The target is a bacterial DUF4391 domain-containing protein with the sequence: MYGLPISTERKRQLPKKAIYAKFDLTTAQREGFDADVARIDIVAVVSSATIPALSEGVEVKEFYVLDVHMKRRKYDAKNILLLTRLIAQNMVFALRYEDQVQFAIFHTRLFTTAWQTAEQATLPLSGLNLDAVWENIVKAIGHIEVTDGQTLTEQIADNDQRAKLLAQIATLERKMANEKQPRRKREYFEQIKKLKEQI

The starting binder, a nanobody numbered sequentially along its chain, is: EVQLVESGGGVVQPGRSLRLSCAASGFAVFLNVMHWVRQAPGKGLEWIGWIMLLGSTGYNPSLKSLVTISRDDSTNTLYLQMNSLRAEDTAIYYCARQAGPGYSRPLDYWGKGTLVTVSS

A model of the two together, with the target as the first chain:
């Protein structure tokens, strides 16, 4: 399943009722979660015990793959983020709707893949130890390229700053395109030019 | 509100066994990395072990033959079984919750502890 060795496979449901009974959730939180999530299953555990060729990491001793069976394709990301708060484990979520799968993972923020067929959905197991495997999964799901000399967290921060600058540029480009006064149009152009130099 | 309440401590004779309980509320024990830690009189904290999502455990190597961590998901309770108790096992025993995933995270919620005295 997901390109993982059979030795990692598990079949254990996490009952939603048990989650609700153990947490102090508001009625709105429970109802919102129920609207998106039908069922949660632990489907794999990746560890040095389940894959002997992988050493334990310093930070990661094992991680889990959870099938989250969704009631609808368009879900509120807050409900997946709730799982990351309620389950204090290293987890990869496989969000399932009909025959489609979207991987999700939390590392400083939630990252997701596009929806893909279950047959095409695979997780990379590259790396010599579980820290490396975990980082490579985060990079794969988040489409993150880490430049030499940067940590994963530093690269995510740089990518976020670049996206912010590009959004600011896009806003100014729309304003400039709609501006009729030549002086104001030129002012937008100069602002855009300065922002582009910061990329 | 997150709460952890240890119980089952007391005075026991050397060579006996004892099971400590940690009743949790405000969160699900099985969804967290949970720890047992002890502090002998006049000494620092000594880590005993942890338990993870599917019941995987890890122990302090100096204690691994003497202790077993388990839990009961239906009662939201963590257990520490201790065997062949010695005078040097006299300590306050705490259960604690790890803040978030990973193994280097701090322990963010602790119980008040339960005293175990091993004395003839």
């Amino acid at each position: 399943m997901y390109g993982l060795p059979i030795s990692t496979e598990r079949k254990r449901q996490l009952p939603k009722k048990a989650i609700y009974a153990k947490f102090d959730l508001t009625t709105a939180q429970r109802e919102g979660f129920d609207a998106d999530v039908a069922r949660i299953d632990i489907v794999a555990v990746v560890s040095s015990a389940t894959i002997p060729a992988l050493s334990e990491g310093v930070e990661v001793k094992e991680f889990y793959v959870l099938d989250v069976h969704m009631k609808r394709r368009k879900y509120d990301a807050k409900n997946i983020l709730l799982l990351t708060r309620l389950i204090a484990q290293n987890m990869v979520f496989a969000l399932r709707y009909e025959d489609q799968v979207q991987f999700a993972i939390f590392h400083t923020r939630l990252f997701t893949t596009a929806w893909q067929t279950a047959e095409q959905a695979t997780l990379p197991l590259s790396g010599l130890n579980l820290d490396a495997v975990w980082e490579n999964i985060v990079k794969a799901i988040g489409h993150i390229e880490v430049t030499d000399g940067q940590t994963l967290t530093e690269q995510i921060a740089d990518n976020d700053q670049r996206a912010k600058l590009l959004a600011q540029i896009a806003t100014l480009e729309r304003k400039m395109a709609n501006e009729k006064q030549p002086r104001r149009k030129r002012e937008y152009f100069e602002q855009i030019k300065k922002l582009k130099e910061q990329i | 509100e997150v709460q952890l309440v240890e119980s089952g401590g007391g005075v026991v004779q050397p060579g006996r066994s004892l099971r400590l309980s940690c009743a949790a509320s405000g969160f699900a024990v099985f969804l967290n990395v949970m720890h047992w830690v002890r502090q002998a009189p006049g000494k620092g904290l000594e880590w005993i072990g942890w338990i993870m999502l599917l019941g995987s455990t890890g122990y302090n190597p100096s204690l691994k033959s003497l202790v077993t961590i388990s839990r009961d998901d239906s009662t939201n309770t963590l257990y520490l079984q201790m065997n062949s108790l010695r005078a040097e096992d006299t300590a306050i025993y705490y259960c604690a919750r790890q803040a978030g995933p990973g193994y280097s995270r701090p322990l963010d919620y602790w119980g008040k502890g339960t005293l175990v005295t091993v004395s003839s």

All structures and binding effects described here are computed predictions, not experimental measurements.

Given Met52 to Val in CDR2 and Tyr103 to Lys in CDR3, the binder is expected to show diminished binding relative to the starting design. Originally, Met52 rests against target Glu62, while Tyr103 lies along the target loop from Glu59 to Lys61 and hydrogen-bonds to the backbone of Glu59 and Glu62. The candidate cannot be placed reliably on the target, and neither mutation can be blamed separately. The starting design remains the current lead.

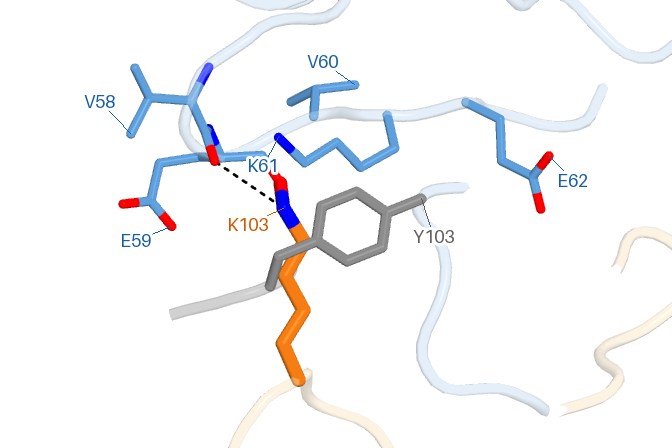
Tyr103 to Lys beside target residues Val58 through Glu62, with the old side chain gray, the new one orange and the target's residues blue. Only one of the repeated predictions is pictured each time, with dashes for its possible hydrogen bonds; the text goes by what most predictions agree on, which may be fewer bonds.

For Leu53 to Met in CDR2, predicted binding to the target is steady. Methionine meets the same target residues as leucine, namely Ile42, Tyr64 and Gln89, which suggests that either nonpolar side chain fits here. The binder's CDR1 gains contact with target Leu14 and Ala88, while its Tyr103 stops leaning on target Glu59. The current lead is unchanged.

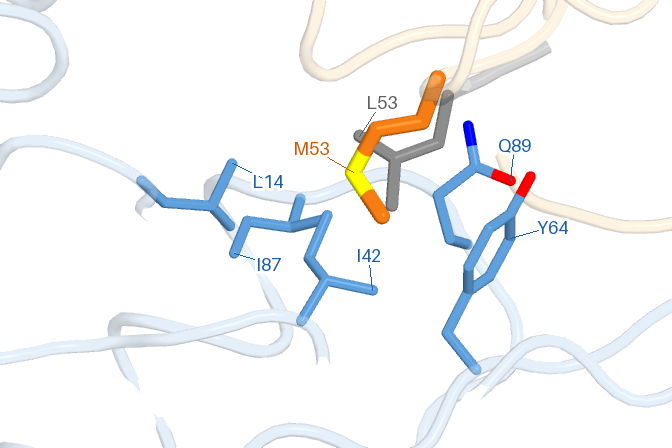
Leu53 to Met among target Leu14, Ile42, Tyr64, Ile87 and Gln89.

Following Ser56 to Phe in CDR2, the modelled complex shows severely impaired binding. The serine hydroxyl forms a hydrogen bond with target Glu62, which a phenyl ring cannot reproduce. No dependable binding geometry emerges, so it is only an inference that the bulky ring also crowds this charged residue. Serine is retained.

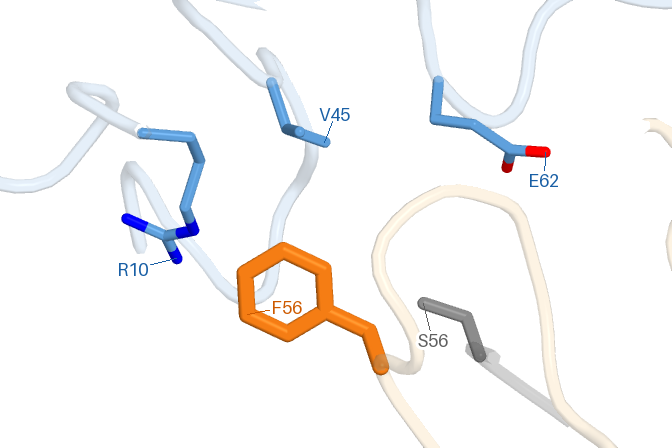
Ser56 to Phe with target Arg10, Val45 and Glu62.

If Gly102 in CDR3 were mutated to Ser, binding would be expected to improve. Glycine only grazes target Glu59 and Asn90, whereas serine forms a hydrogen bond with Glu59. A small hydrogen-bond donor suits an acidic partner and plausibly helps fasten CDR3 to this target loop. This candidate becomes the current lead.

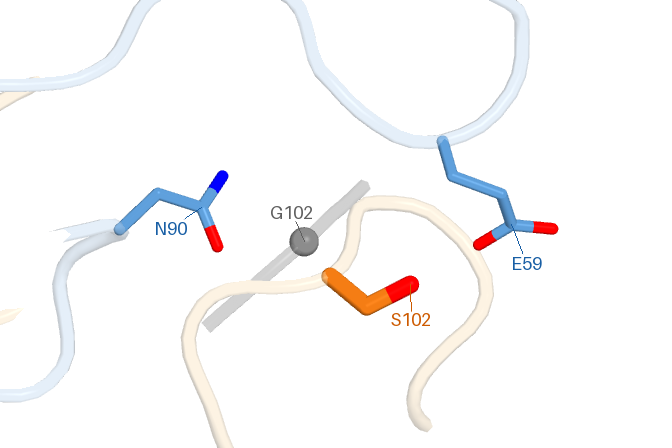
Gly102 to Ser next to target Glu59 and Asn90.

Should the binder carry Leu53 to Met now that Ser102 is present, its predicted affinity rises. The side chain still sits against target Ile42, Tyr64 and Gln89, but the backbone of Met53 now also hydrogen-bonds to Tyr64. Because the same mutation is neutral in the starting design, the benefit appears to depend on context, perhaps on how the binder's loops settle together. Met53 is carried forward.

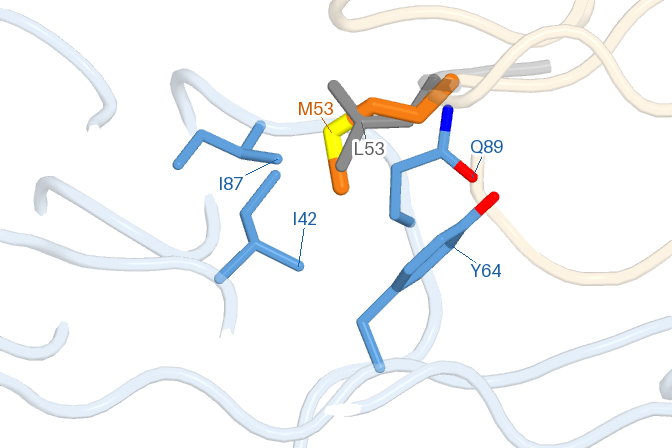
Leu53 to Met with target Ile42, Tyr64, Ile87 and Gln89.

Given Leu54 to Met in CDR2, the model expects essentially unaltered binding. Leucine nestles against Arg12, Ile42, Val45 and Tyr64 on the target's strands, and methionine keeps these partners while also reaching Arg10. Meanwhile, binder Pro101 loses contact with target Ala88. Both hydrophobic side chains seem adequate for this patch, and the current lead keeps leucine.

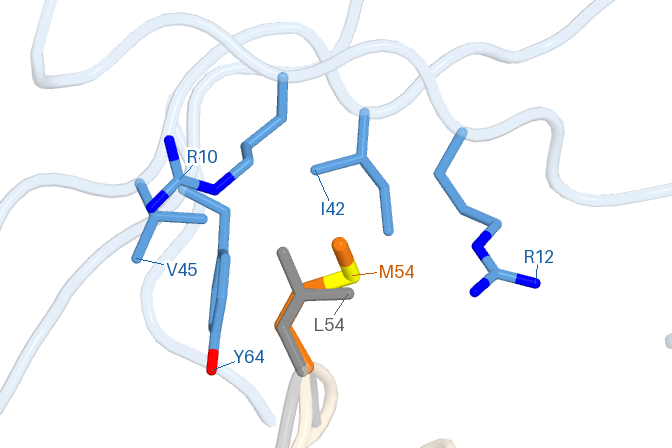
Leu54 to Met against target Arg10, Arg12, Ile42, Val45 and Tyr64.

For Met52 to Glu together with Met53 to Leu, both in CDR2, computed binding is much lower. In the current lead, Met52 touches target Glu62 and the Met53 backbone bonds to target Tyr64; the candidate has no trustworthy placement to compare. Repulsion between the new glutamate and Glu62 is plausible, but its effect cannot be separated from the return to leucine. Neither mutation is kept.

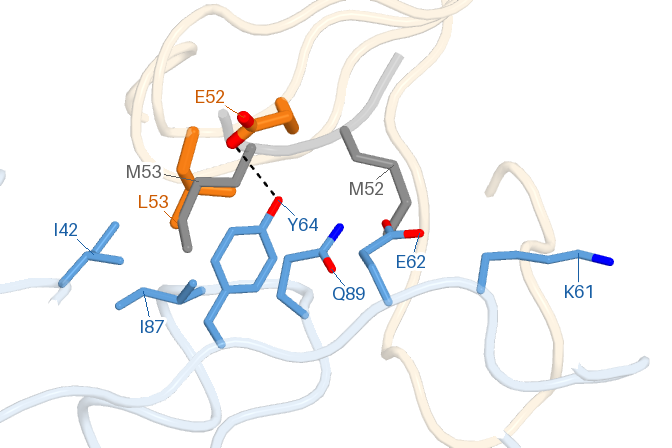
Met52 to Glu and Met53 to Leu near target Ile42, Glu62, Tyr64 and Gln89.

Following Met52 to Ser and Leu54 to Met, the complex shows about the same predicted binding. Ser52 exchanges methionine's contact with target Glu62 for a hydrogen bond to target Tyr64, and Met54 again extends to target Arg10. Glu62 loses its hydrogen bond with binder Ser56 but gains one, along with close contact, from binder Tyr103. These exchanges may roughly cancel, and the current lead stands.

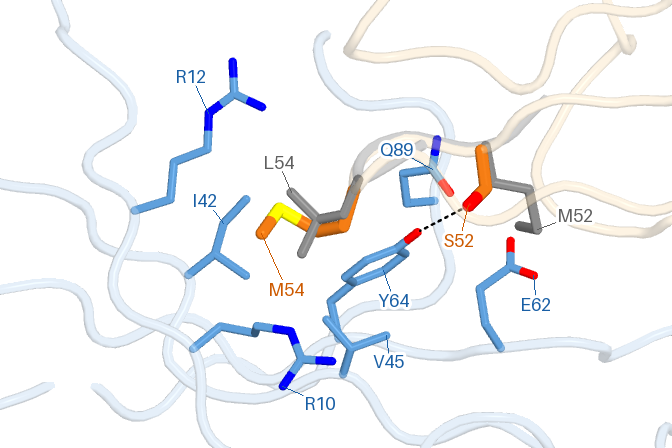
Met52 to Ser and Leu54 to Met near target Arg10, Arg12, Glu62 and Tyr64.

If Leu31 in CDR1 were changed to Lys and Tyr103 in CDR3 to Arg, predicted binding would be badly compromised. Leu31 lies against target Phe23 and Ile87, with its backbone bonded to Ala88 and Gln89, while Tyr103 lines target Glu59 and Lys61. The candidate's position on the target is uncertain. Flexible, charged side chains may replace this packing poorly, though either mutation could be responsible, and both are dropped.

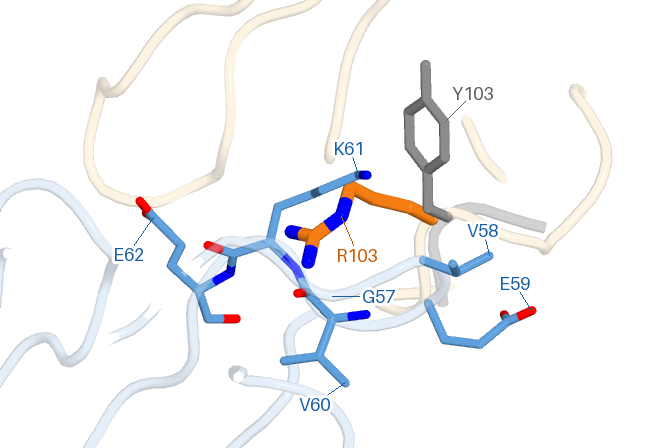
Tyr103 to Arg, with the candidate laid onto the earlier design's pose beside target Gly57 through Glu62.

Should the binder carry Ala28 to Asp in CDR1, its affinity is predicted to hold steady. Both residues contact Lys22 on a target helix. Although a carboxylate near lysine might seem attractive, no salt bridge appears, and alanine stays.

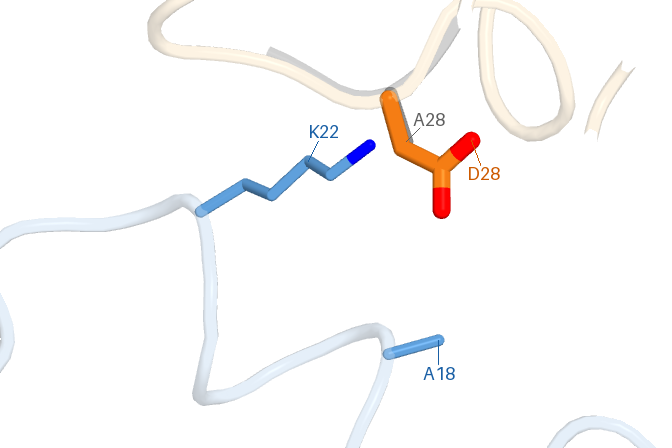
Ala28 to Asp beside target Ala18 and Lys22.

Given Pro101 to Gln in CDR3, the expected binding is diminished. Proline fits against target Ala88, Gln89 and Asn90, whereas glutamine finds no lasting partner. The backbone hydrogen bond between binder Tyr103 and target Glu59 also disappears. The rigid ring may therefore both supply a contact surface and hold CDR3 in shape. Proline is retained.

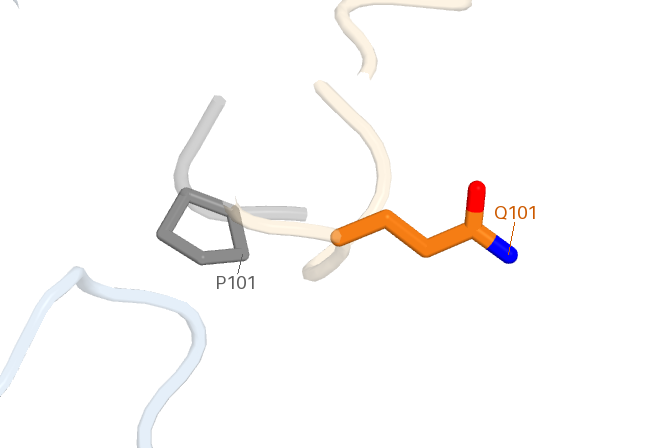
Pro101 to Gln, with the previous binder laid onto the new pose.

For Phe30 to Met with Asn32 to Gln, both in CDR1, predicted binding is higher. Met30 preserves the contact with target Leu14. Asn32 only skims target Ala88 and Gln89, but the longer glutamine hydrogen-bonds to the backbone of target Leu86. Binder Phe27 also gains a backbone hydrogen bond with target Lys22 and contact with Phe23. The whole loop seems better seated, although neither mutation can be credited alone. Both enter the current lead.

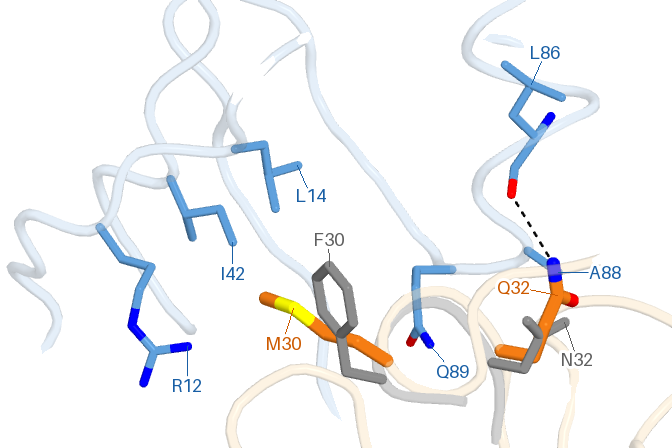
Phe30 to Met and Asn32 to Gln near target Leu14, Leu86, Ala88 and Gln89.

Following Leu54 to Gln in CDR2, modelled binding is greatly impaired. Glutamine still touches target Ile42, Val45 and Tyr64 but no longer Arg12. The backbone of binder Met53 switches its hydrogen bond from Tyr64 to Arg12, binder Leu31 loses its bond to target Gln89, and framework Arg71 approaches the like-charged Arg12. Since methionine is tolerated here, the likely cause is a polar amide on a hydrophobic patch. Leucine stays.

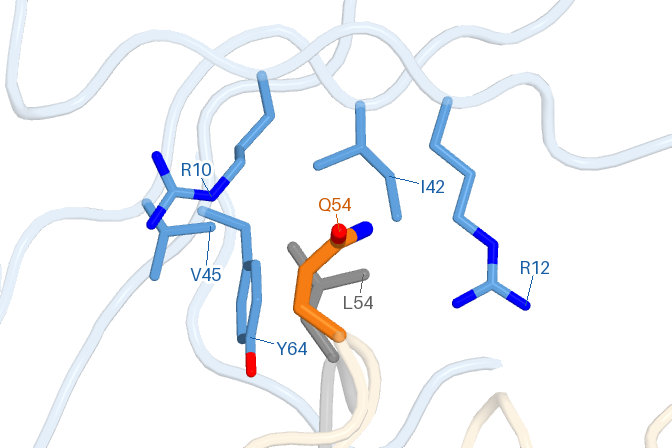
Leu54 to Gln among target Arg10, Arg12, Ile42, Val45 and Tyr64.

If Gly26 in CDR1 were mutated to Asp, computed binding would be essentially untouched. Either residue makes only glancing contact with target Lys22 and Phe23, so the added charge is probably too peripheral to matter. The mutation is not adopted.

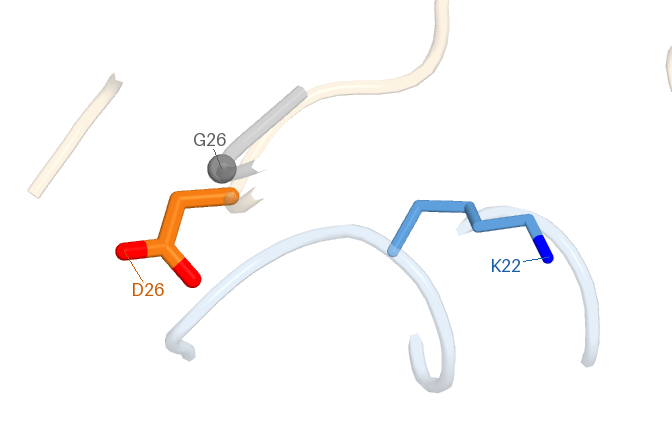
Gly26 to Asp near target Lys22.

Should the binder carry Ser104 to Thr in CDR3, its expected affinity stays level. Serine hydrogen-bonds to target Glu59, whereas threonine, with its extra methyl group, instead rests against target Val58 and Glu59. The two arrangements appear to be of similar value, and the current lead keeps serine.

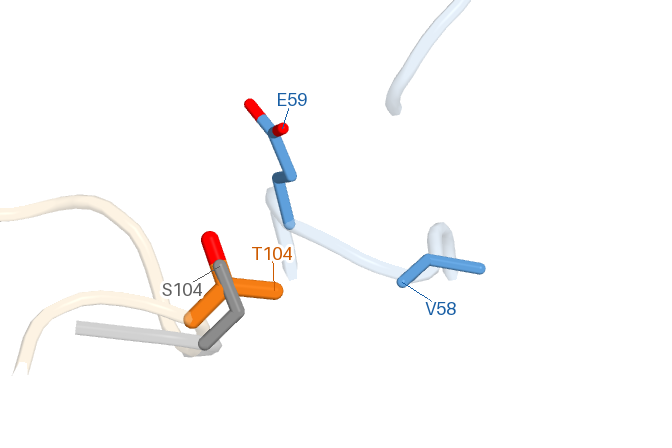
Ser104 to Thr with target Val58 and Glu59.

Given Met30 to Val in CDR1 and Gly100 to Ser in CDR3, the model expects sharply diminished binding. The shorter valine loses methionine's hold on target Leu14. Ser100, like glycine, scarcely reaches target Ala88, yet the backbone bond from binder Tyr103 to target Glu59 is lost. Reduced reach in CDR1 and an altered CDR3 conformation could each contribute, and both mutations are set aside.

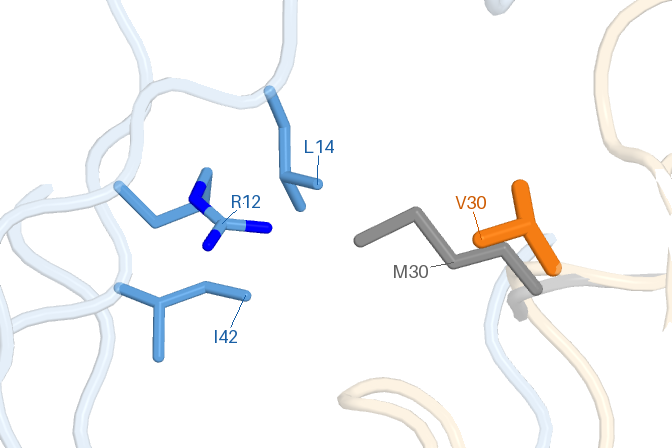
Met30 to Val with target Arg12, Leu14 and Ile42.

For Tyr103 to Phe in CDR3, binding is predicted to be higher. Without its hydroxyl, the ring still lies against target Glu59 and Lys61, and the backbone bond to Glu59 persists. Binder Ser104 trades its hydrogen bond to Glu59 for simple contact. The hydroxyl thus seems dispensable, but the contacts do not explain the gain. Phe103 is kept.

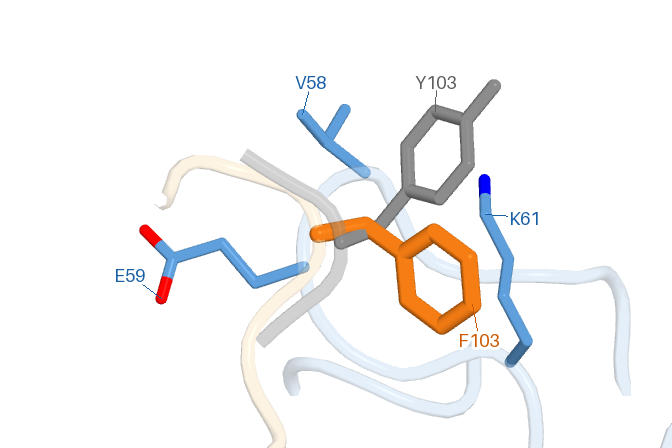
Tyr103 to Phe beside target Val58, Glu59 and Lys61.

The best design overall combines Phe30 to Met, Asn32 to Gln, Leu53 to Met, Gly102 to Ser and Tyr103 to Phe, and is predicted to bind far better than the starting binder. Its confidently modelled interface involves all three CDRs, along with a salt bridge from framework Asp73 to target Arg12.

Its sequence is: EVQLVESGGGVVQPGRSLRLSCAASGFAVMLQVMHWVRQAPGKGLEWIGWIMMLGSTGYNPSLKSLVTISRDDSTNTLYLQMNSLRAEDTAIYYCARQAGPSFSRPLDYWGKGTLVTVSS

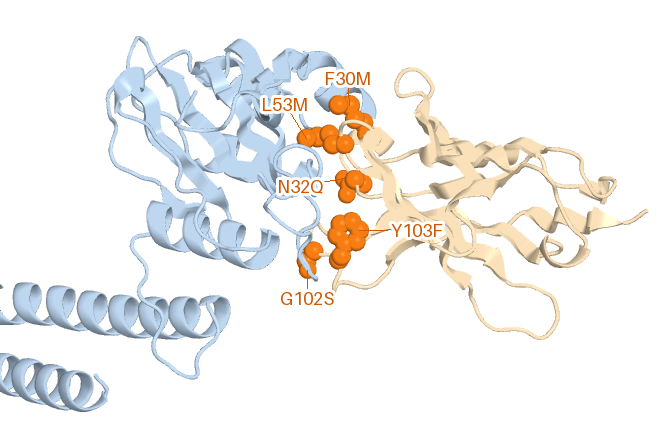
The whole final complex, with the target pale blue, the binder pale orange and the side chains that differ from the start as orange spheres.

The predictions favor a binder that covers the target's nonpolar patches and hydrogen-bonds to the adjoining loops. In CDR2, this means methionine at position 53 and leucine or methionine at 54, against target Ile42 and Tyr64, with a small polar residue at 56 near target Glu62. In CDR1, Leu31 covers target Leu14, Phe23 and Ile87, and Met30 and Gln32 are favored as a pair. In CDR3, the preference is for proline at 101 against target Ala88 through Asn90, serine at 102 to bond with target Glu59, and phenylalanine at 103 along target Glu59 and Lys61.

The predictions disfavor a polar amide at binder position 54, a bulky ring at 56 and glutamine in place of Pro101. Positive charges at 31 and 103, valine or glutamate at 52, and Val30 with Ser100 also warrant caution, although that evidence comes only from paired mutations. Aspartate at 26 or 28, near target Lys22, brings no predicted advantage.